# A nanobody against an Arcobacter phosphohistidine phosphatase

A lone phenylalanine offers an aromatic ring amid the lysines, asparagines and aliphatic side chains of this site on the target, a phosphohistidine phosphatase from Arcobacter sp. All structures and binding outcomes here are computer predictions, not measurements.

Target sequence: MKKLYLLRHAKSSWEDSSLKDIDRPLNNRGKNQVKYMKEFVLKNNIKPDLILCSTSNRTKLTVNGIFDKKNCVFIDSLYHASSTEIMGIIKKVEKQIDSLMIIGHNPGLNEFAYGLINFENNIQTASLIEIDILIDDWKDFHKNDSKFVSYTNPPKKK

Starting nanobody: QVQLQESGGGLVQAGGSLRLSCAASGSTSGINDMGWYRQAPGKQRELVAAITRLLIAFYANSVKGRFTISRDNAANTVYLQMNSLKPEDTAVYYCNVYSGEEGTAGYDYWGQGTQVTVSS

Here is the predicted structure of the unmutated complex.
């Protein structure tokens, strides 16, 4: 059995209009979401064996704020990845990895969760979906083996 | 603050092998990930392989099974063993080191690049 975590980046800022999208930082709400999720992952002992994270500023700030010690690889193709691209990336993961986290963006992340576990809600910023996958090797990953476990959404206010 | 020195590139016939190395120096205590990117003429730079401090590797599909990334944490050195080379592997190969700290997006450090040319 494998475990899959899906995490959407924390809330980003549009305050500086000169920045490219990929370079936008977190806003104050996003920073508070990161603090909440840091406490959440510590309290629940969530320690993915591997994190695959988009190369955007907001995803980097999210992962670095939530996890102190981590095995994280940054993947350019996760930046605004489609559901199909996310699936393809997961299938590349080595067999010995038992728990995987994907940190990415909507709408691709939502479309992926919908296709995988029929997740019908909008994935909010800094929200975590936990999924059990009934496989031995990530190369055999497909939707029919996936079971929704939980969804954690940071509070709207501090 | 982190300096990178790549070596091991060159010209090789298709089917041959090369081993790249990249030694990191300077402020190395904060290094998380090390890896290799490549850029062929007229193309975007792409990830070839990355390896975490705990030696978890990730590979591009185009090189999986032919290339092996490894890392010596004591020497702050990353290696790329490239076997069964194809003309499509011809590119400038860049060493990359990532240092990520809480509260930051982290910093990428890049080597100068080393040319790999695979002749048919």

Numbering runs sequentially along each chain, without an antibody scheme. Every mutation is in the binder. Each variant is built on and compared with the best design so far, and its mutations carry forward only if it does better.

## CDR3 and the helix around target Asn64

At the outset, the binder's CDR3 lies along target Lys60, Leu61 and Asn64, while CDR2 covers the strand holding target Asn71 and Val73.

The binder is altered by E102Y/G106Y. Its predicted grip on the target tightens, making this the best design so far. Binder Glu102 pairs with target Lys38 but sits near the like-charged Asp68. Tyrosine removes that repulsion, hydrogen-bonds to Lys38 and rests against target Asn64, Phe67 and Asp68. Binder Gly106 only grazes Asn64, whereas Tyr106 lies against target Lys60, Asn64 and Phe74. Either ring could account for the gain.

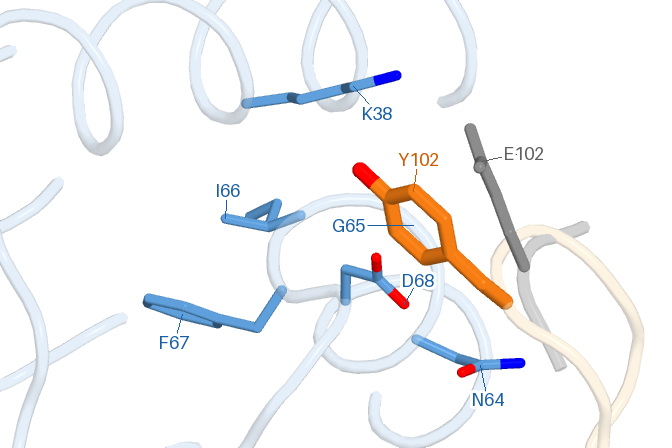
E102Y near target Lys38, Asn64, Phe67 and Asp68, with the old side chain gray, the new one orange and target residues blue. These views use one predicted model apiece and draw its polar contacts as dashes; the description keeps to bonds found in a majority of the models.

L54G/G100S/T104S is a predicted gain for binding, and becomes the best design so far. In CDR2, Gly54 trades leucine's packing against target Asn71 for a backbone hydrogen bond to it, perhaps helped by glycine's flexibility. In CDR3, Ser100 still only brushes target Asn64, and Ser104 keeps threonine's backbone bond to it. Binder Tyr106 adds hydrogen bonds to target Asn64 and Lys70, although contacts with target Asp76 disappear. No single mutation can be credited.

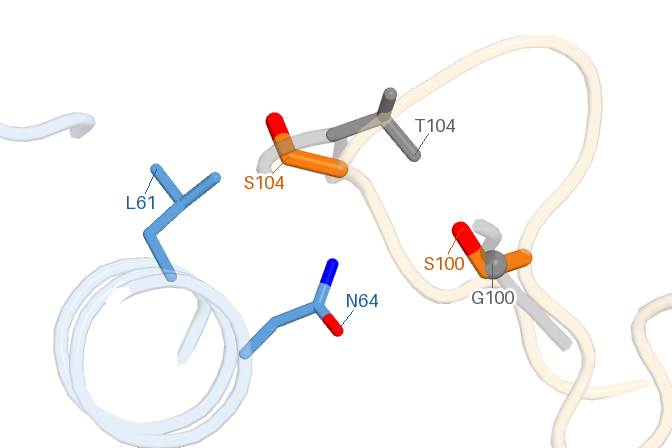
T104S and G100S beside target Leu61 and Asn64.

## The strand from target Asn71 to Phe74

The verdict on D33T/I56V/Y98E is reduced predicted binding. In CDR1, Asp33 touches target Val73 and hydrogen-bonds to the backbone of Phe74; threonine bonds to the backbone of Cys72 instead. In CDR2, Ile56 reaches target Leu50, Asn71 and Ile97, but the shorter valine misses Ile97. In CDR3, Glu98 keeps tyrosine's contact with target Phe74 and loses Lys60. The mutations are dropped.

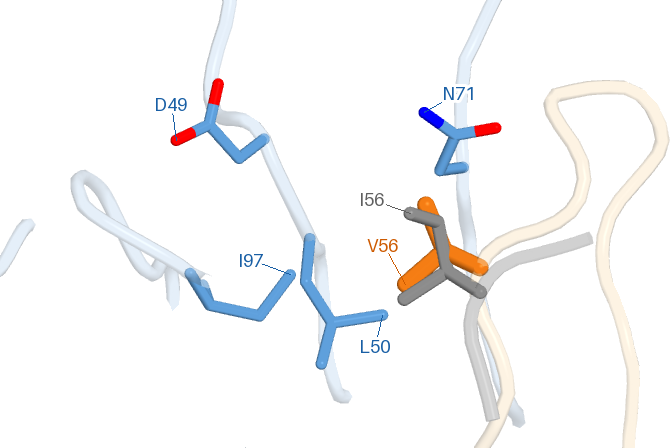
I56V among target Asp49, Leu50, Asn71 and Ile97.

With D33M/T52S/Y106M, the predicted grip loosens greatly. The variant has no reliable placement on the target, so we can reason only from the old contacts. Methionine cannot reproduce the hydrogen bonds of binder Asp33 to the strand, or of Tyr106 to target Asn64 and Lys70. Serine keeps the hydroxyl of CDR2's Thr52, which bonds to target Asn71, but lacks its methyl for packing.

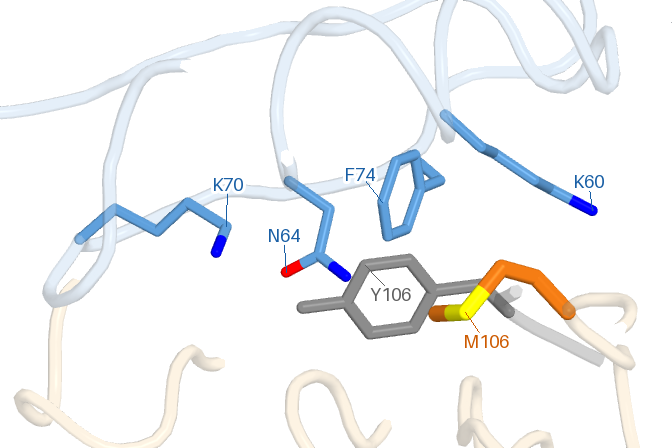
Y106M laid onto the earlier design's pose, with target Lys60, Asn64, Lys70 and Phe74.

N32D/T52R/I56L is a large predicted loss for binding, and its position on the target is uncertain. In CDR1, Asn32 hydrogen-bonds to the backbone of target Cys72, and aspartate lacks its amide donor. Arginine may be too long for the place of binder Thr52 against target Asn71 and Cys72. Leucine keeps the bulk of binder Ile56 but branches differently.

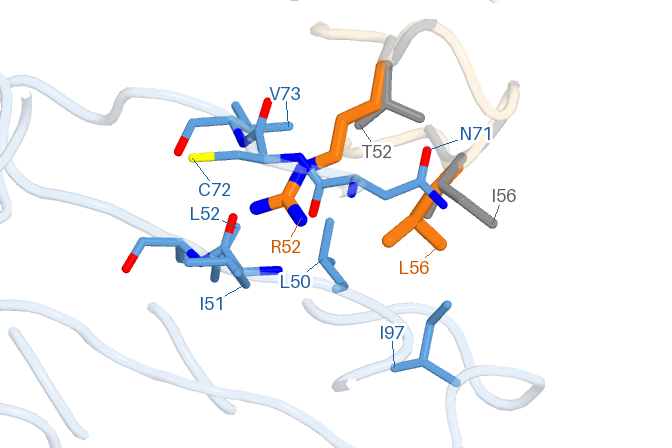
T52R and I56L laid onto the earlier design's pose, near target Leu50, Asn71, Cys72, Val73 and Ile97.

## Target Lys60, Phe74 and the neighboring strand residues

The verdict on Y98E/Y106G is sharply reduced predicted binding. Binder Glu98 retains tyrosine's contacts with target Lys60 and Phe74, and both it and binder Asp108 form salt bridges with Lys60. Gly106, however, makes no lasting contact where tyrosine spanned helix and strand. The new charge pairs apparently cannot replace the lost rings.

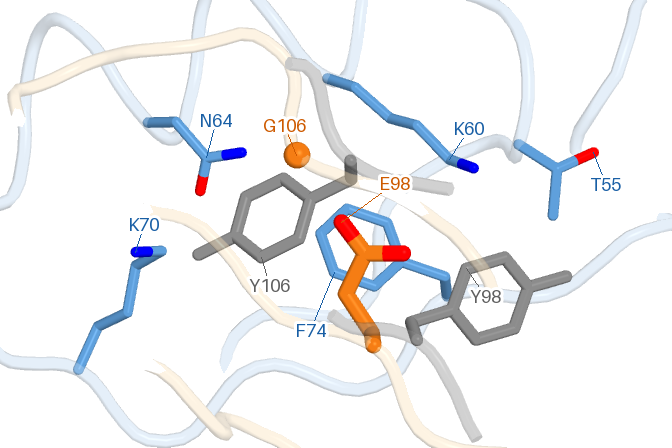
Y98E and Y106G near target Lys60, Asn64, Lys70 and Phe74.

The binder is altered by D33N/A50K/Y59S. Its modelled grip becomes much weaker, with no dependable docking. In CDR2, Ala50 sits against target Val73, probably a poor place for a long, charged lysine, and serine removes the Tyr59 ring that meets target Glu94. Asparagine keeps the size of binder Asp33 but neutralizes it.

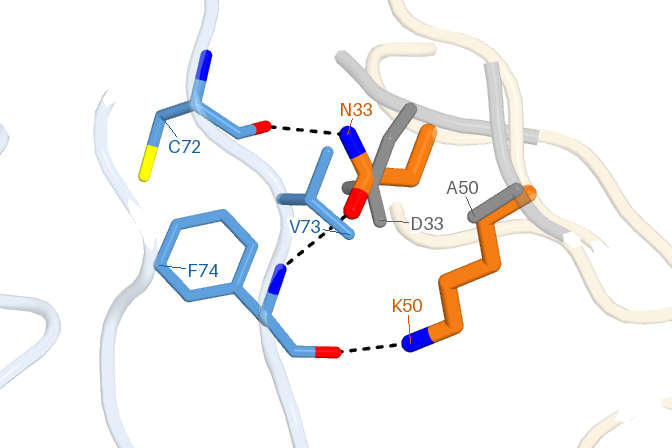
D33N and A50K beside target Cys72, Val73 and Phe74.

I56Y/S104P/Y106F is a heavy loss for predicted binding, and no trustworthy complex emerges. Phenylalanine keeps the ring of binder Tyr106 without its hydrogen-bonding hydroxyl. Proline lacks a backbone NH and stiffens CDR3 where Ser104 bonds to target Asn64. Tyrosine may crowd the patch at target Leu50 and Ile97 that binder Ile56 occupies.

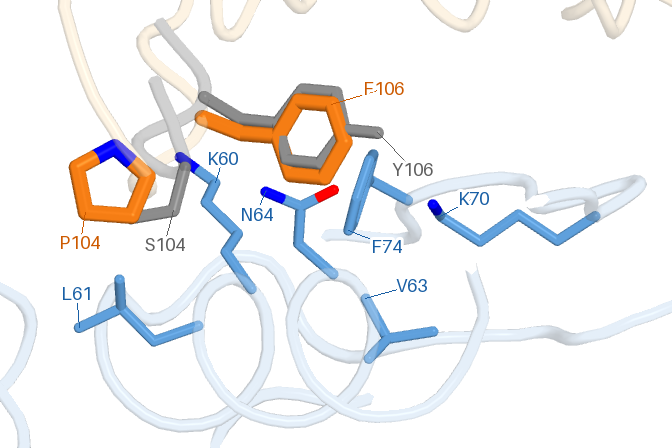
Y106F and S104P near target Lys60, Leu61, Asn64, Lys70 and Phe74.

The verdict on I56V/Y98E is greatly reduced predicted binding, without a settled position on the target. Both mutations shrink side chains that pack, one against target Leu50 and Ile97, the other against Lys60 and Phe74. The same pair suffered less alongside D33T, a difference the contacts do not explain.

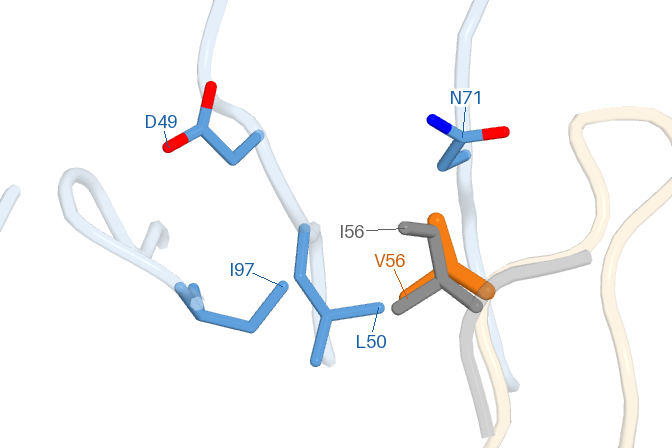
I56V with target Asp49, Leu50, Asn71 and Ile97.

After A57D/Y98F/Y106A, the predicted grip is far looser and the arrangement of the complex is unclear. CDR2's Ala57 skims target Glu94, so aspartate could bring like charges together. Phe98 preserves the binder's ring beside target Phe74, but Ala106 strips away the other ring and its hydroxyl. The conservative Y98F cannot be judged in such company.

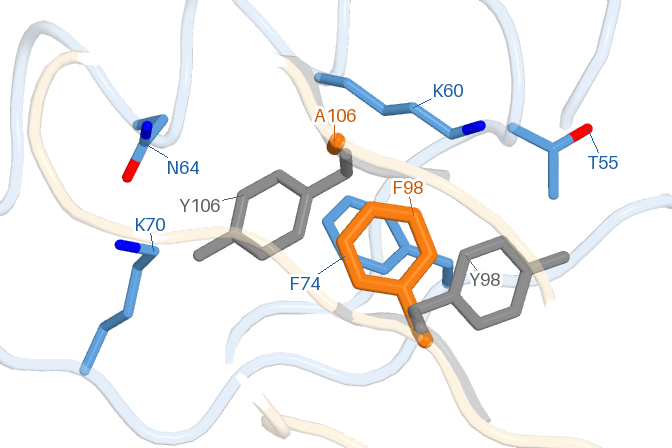
Y106A and Y98F laid onto the earlier design's pose, with target Lys60, Asn64, Lys70 and Phe74.

T52E/Y98L is a major loss for computed binding, again with no reliable placement. Glutamate brings length and charge where binder Thr52 fits against target Asn71 and Cys72. Leucine remains hydrophobic but lacks the flat face that binder Tyr98 offers target Lys60 and Phe74. Serine, arginine and glutamate at binder position 52 have all appeared in weaker variants, suggesting that threonine's exact shape matters.

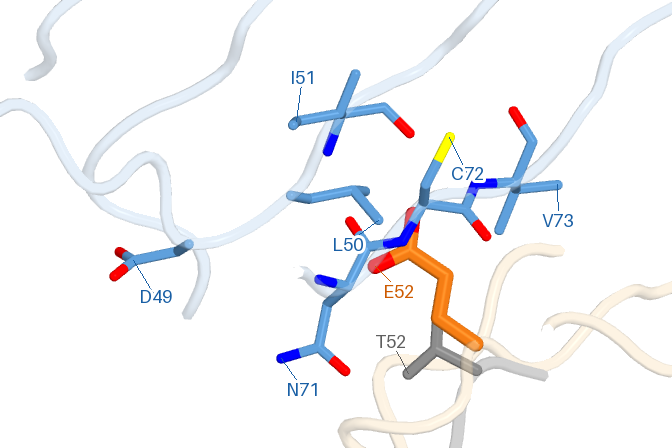
T52E laid onto the earlier design's pose, near target Leu50, Asn71, Cys72 and Val73.

## CDR2 at target Asn71 and Ile97, with CDR3 at the helix

The verdict on G54K/Y106G is much poorer predicted binding. Binder Lys54 leans on target Asn71, as the original leucine did, but loses glycine's backbone bond. Gly106 hardly reaches target Asn64, and binder Tyr98 bonds to that residue instead. Binder Asn32 and Asp33 also lose their hold on the strand, so the effects extend to an unmutated loop.

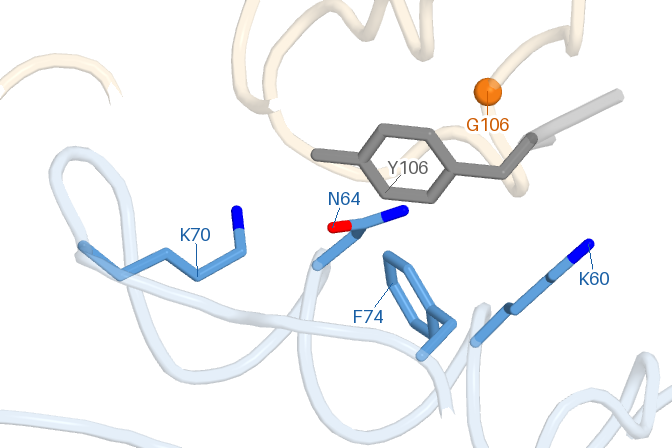
Y106G with target Lys60, Asn64, Lys70 and Phe74.

The binder is altered by D33T/I56V. Its predicted grip slackens markedly. Binder Thr33 again bonds to the backbone of target Cys72 instead of Phe74, while binder Asn32 loses its bond to Cys72. Val56 again falls short of target Ile97, and binder Tyr106 loses its bond to target Asn64. The contacts leave unexplained why this pair fares worse without Y98E.

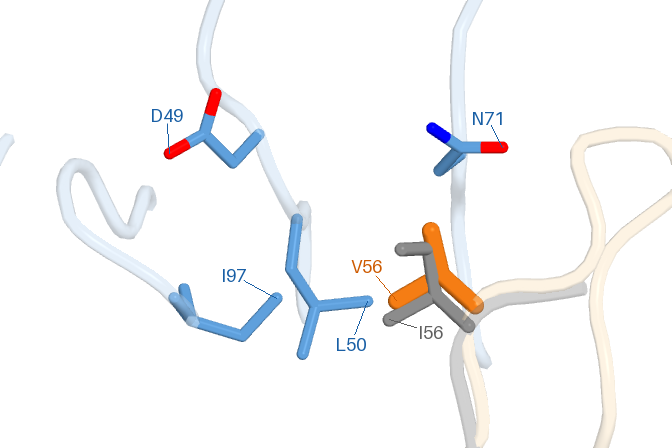
I56V next to target Asp49, Leu50, Asn71 and Ile97.

G54Y/Y59D/G103P is a steep loss for predicted binding, and the variant cannot be placed with confidence. Tyrosine may disfavor the backbone shape that lets binder Gly54 bond to target Asn71. Aspartate replaces the ring of binder Tyr59 with a negative charge near target Glu94. Binder Gly103 scarcely meets target Asn64, but proline could reshape CDR3.

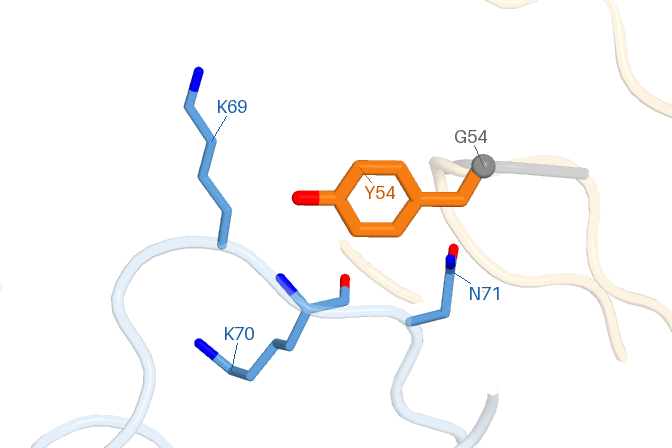
G54Y laid onto the earlier design's pose, beside target Lys69, Lys70 and Asn71.

The verdict on I56Y/S104L is strongly reduced predicted binding, with an uncertain docking position. Tyrosine is again a bulky substitute for binder Ile56 against target Leu50 and Ile97. Binder Ser104 bonds to target Asn64 through its backbone, which leucine could also do, so any harm there may come from size or loop shape.

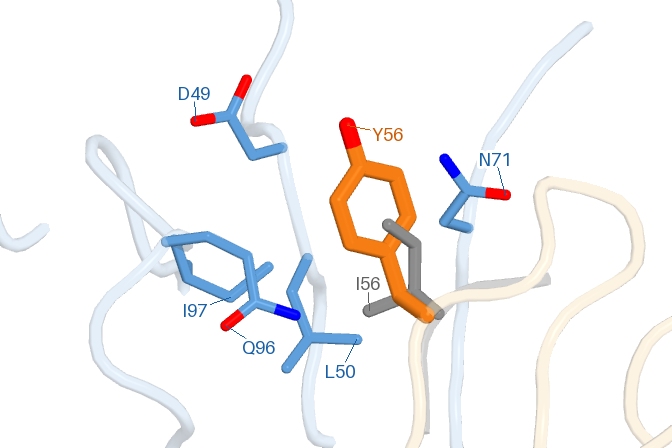
I56Y among target Asp49, Leu50, Asn71, Gln96 and Ile97.

With L55Q/Y106R, the predicted grip weakens severely and no convincing complex forms. CDR2's Leu55 only brushes target Asn71, so its contacts say little about glutamine. Arginine can hydrogen-bond, but replacing binder Tyr106 with it removes a ring and likely puts positive charge between target Lys60 and Lys70.

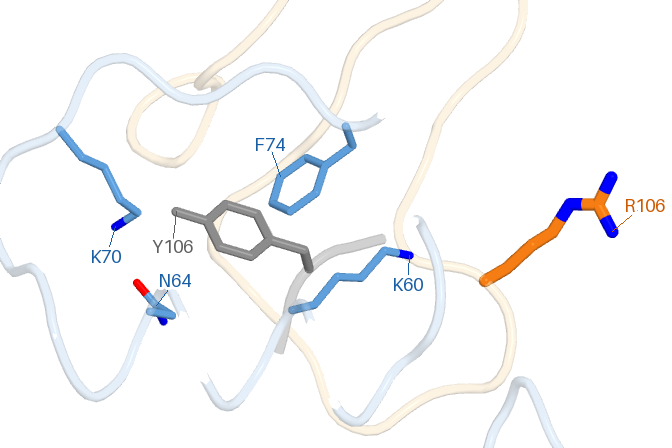
Y106R laid onto the earlier design's pose, with target Lys60, Asn64, Lys70 and Phe74.

I56F/Y98N/Y106I is a large loss for predicted binding. Binder Phe56 keeps target Asn71 and Ile97 but trades nonpolar Leu50 for charged Asp49. Binder Asn98 touches target Phe74 but no longer Lys60. Binder Ile106 meets the same packing partners as tyrosine without its hydrogen bonds, and CDR1 loses its hold on the strand. Hydrophobic contact alone seems insufficient here.

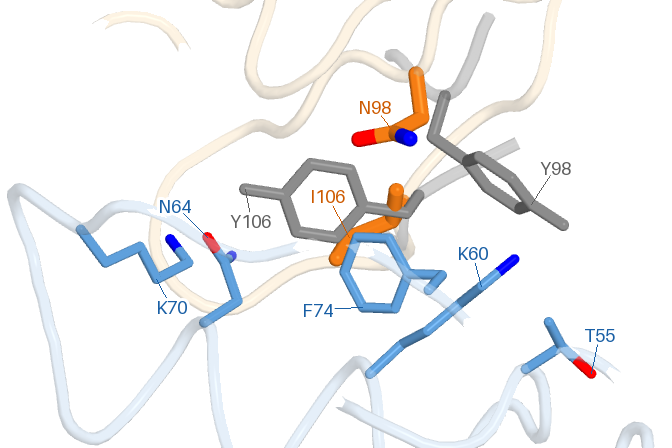
Y106I and Y98N near target Lys60, Asn64, Lys70 and Phe74.

## The whole interface

The best design overall is the second variant, carrying L54G/G100S/E102Y/T104S/G106Y. It is predicted to bind far better than the starting nanobody, with a confidently modelled interface.

Final sequence: QVQLQESGGGLVQAGGSLRLSCAASGSTSGINDMGWYRQAPGKQRELVAAITRGLIAFYANSVKGRFTISRDNAANTVYLQMNSLKPEDTAVYYCNVYSSEYGSAYYDYWGQGTQVTVSS

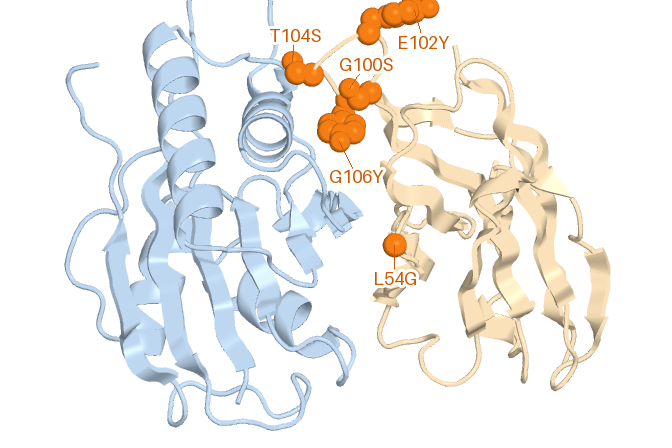
The final complex, with the target pale blue, the binder pale orange and side chains that differ from the start as orange spheres.

No variant tests a mutation alone, so preferences at individual positions are inferences. In CDR3, the predictions favor tyrosine at 106, packing against target Lys60, Asn64 and Phe74 while hydrogen-bonding to Asn64 and Lys70. They also favor the ring of binder Tyr98 against Lys60 and Phe74, and a small residue at 104 whose backbone bonds to Asn64.

Along the target strand, they favor compact binder residues: Asn32 and Asp33 bonding to its backbone, Ala50 against Val73, and Thr52 and Gly54 bonding to Asn71. Binder position 56 appears to need isoleucine's shape to span target Leu50 and Ile97. Binder Phe58 covers target Leu52, Ile75, Lys92 and Val93, while framework Lys64 pairs with target Glu94, though neither binder residue is ever varied.

The predictions argue against replacing binder Tyr98 or Tyr106 with smaller or charged residues, crowding the strand with long side chains, resizing Ile56, placing acids near target Glu94 or Asp68, and putting proline in the stretch of CDR3 beside target Asn64.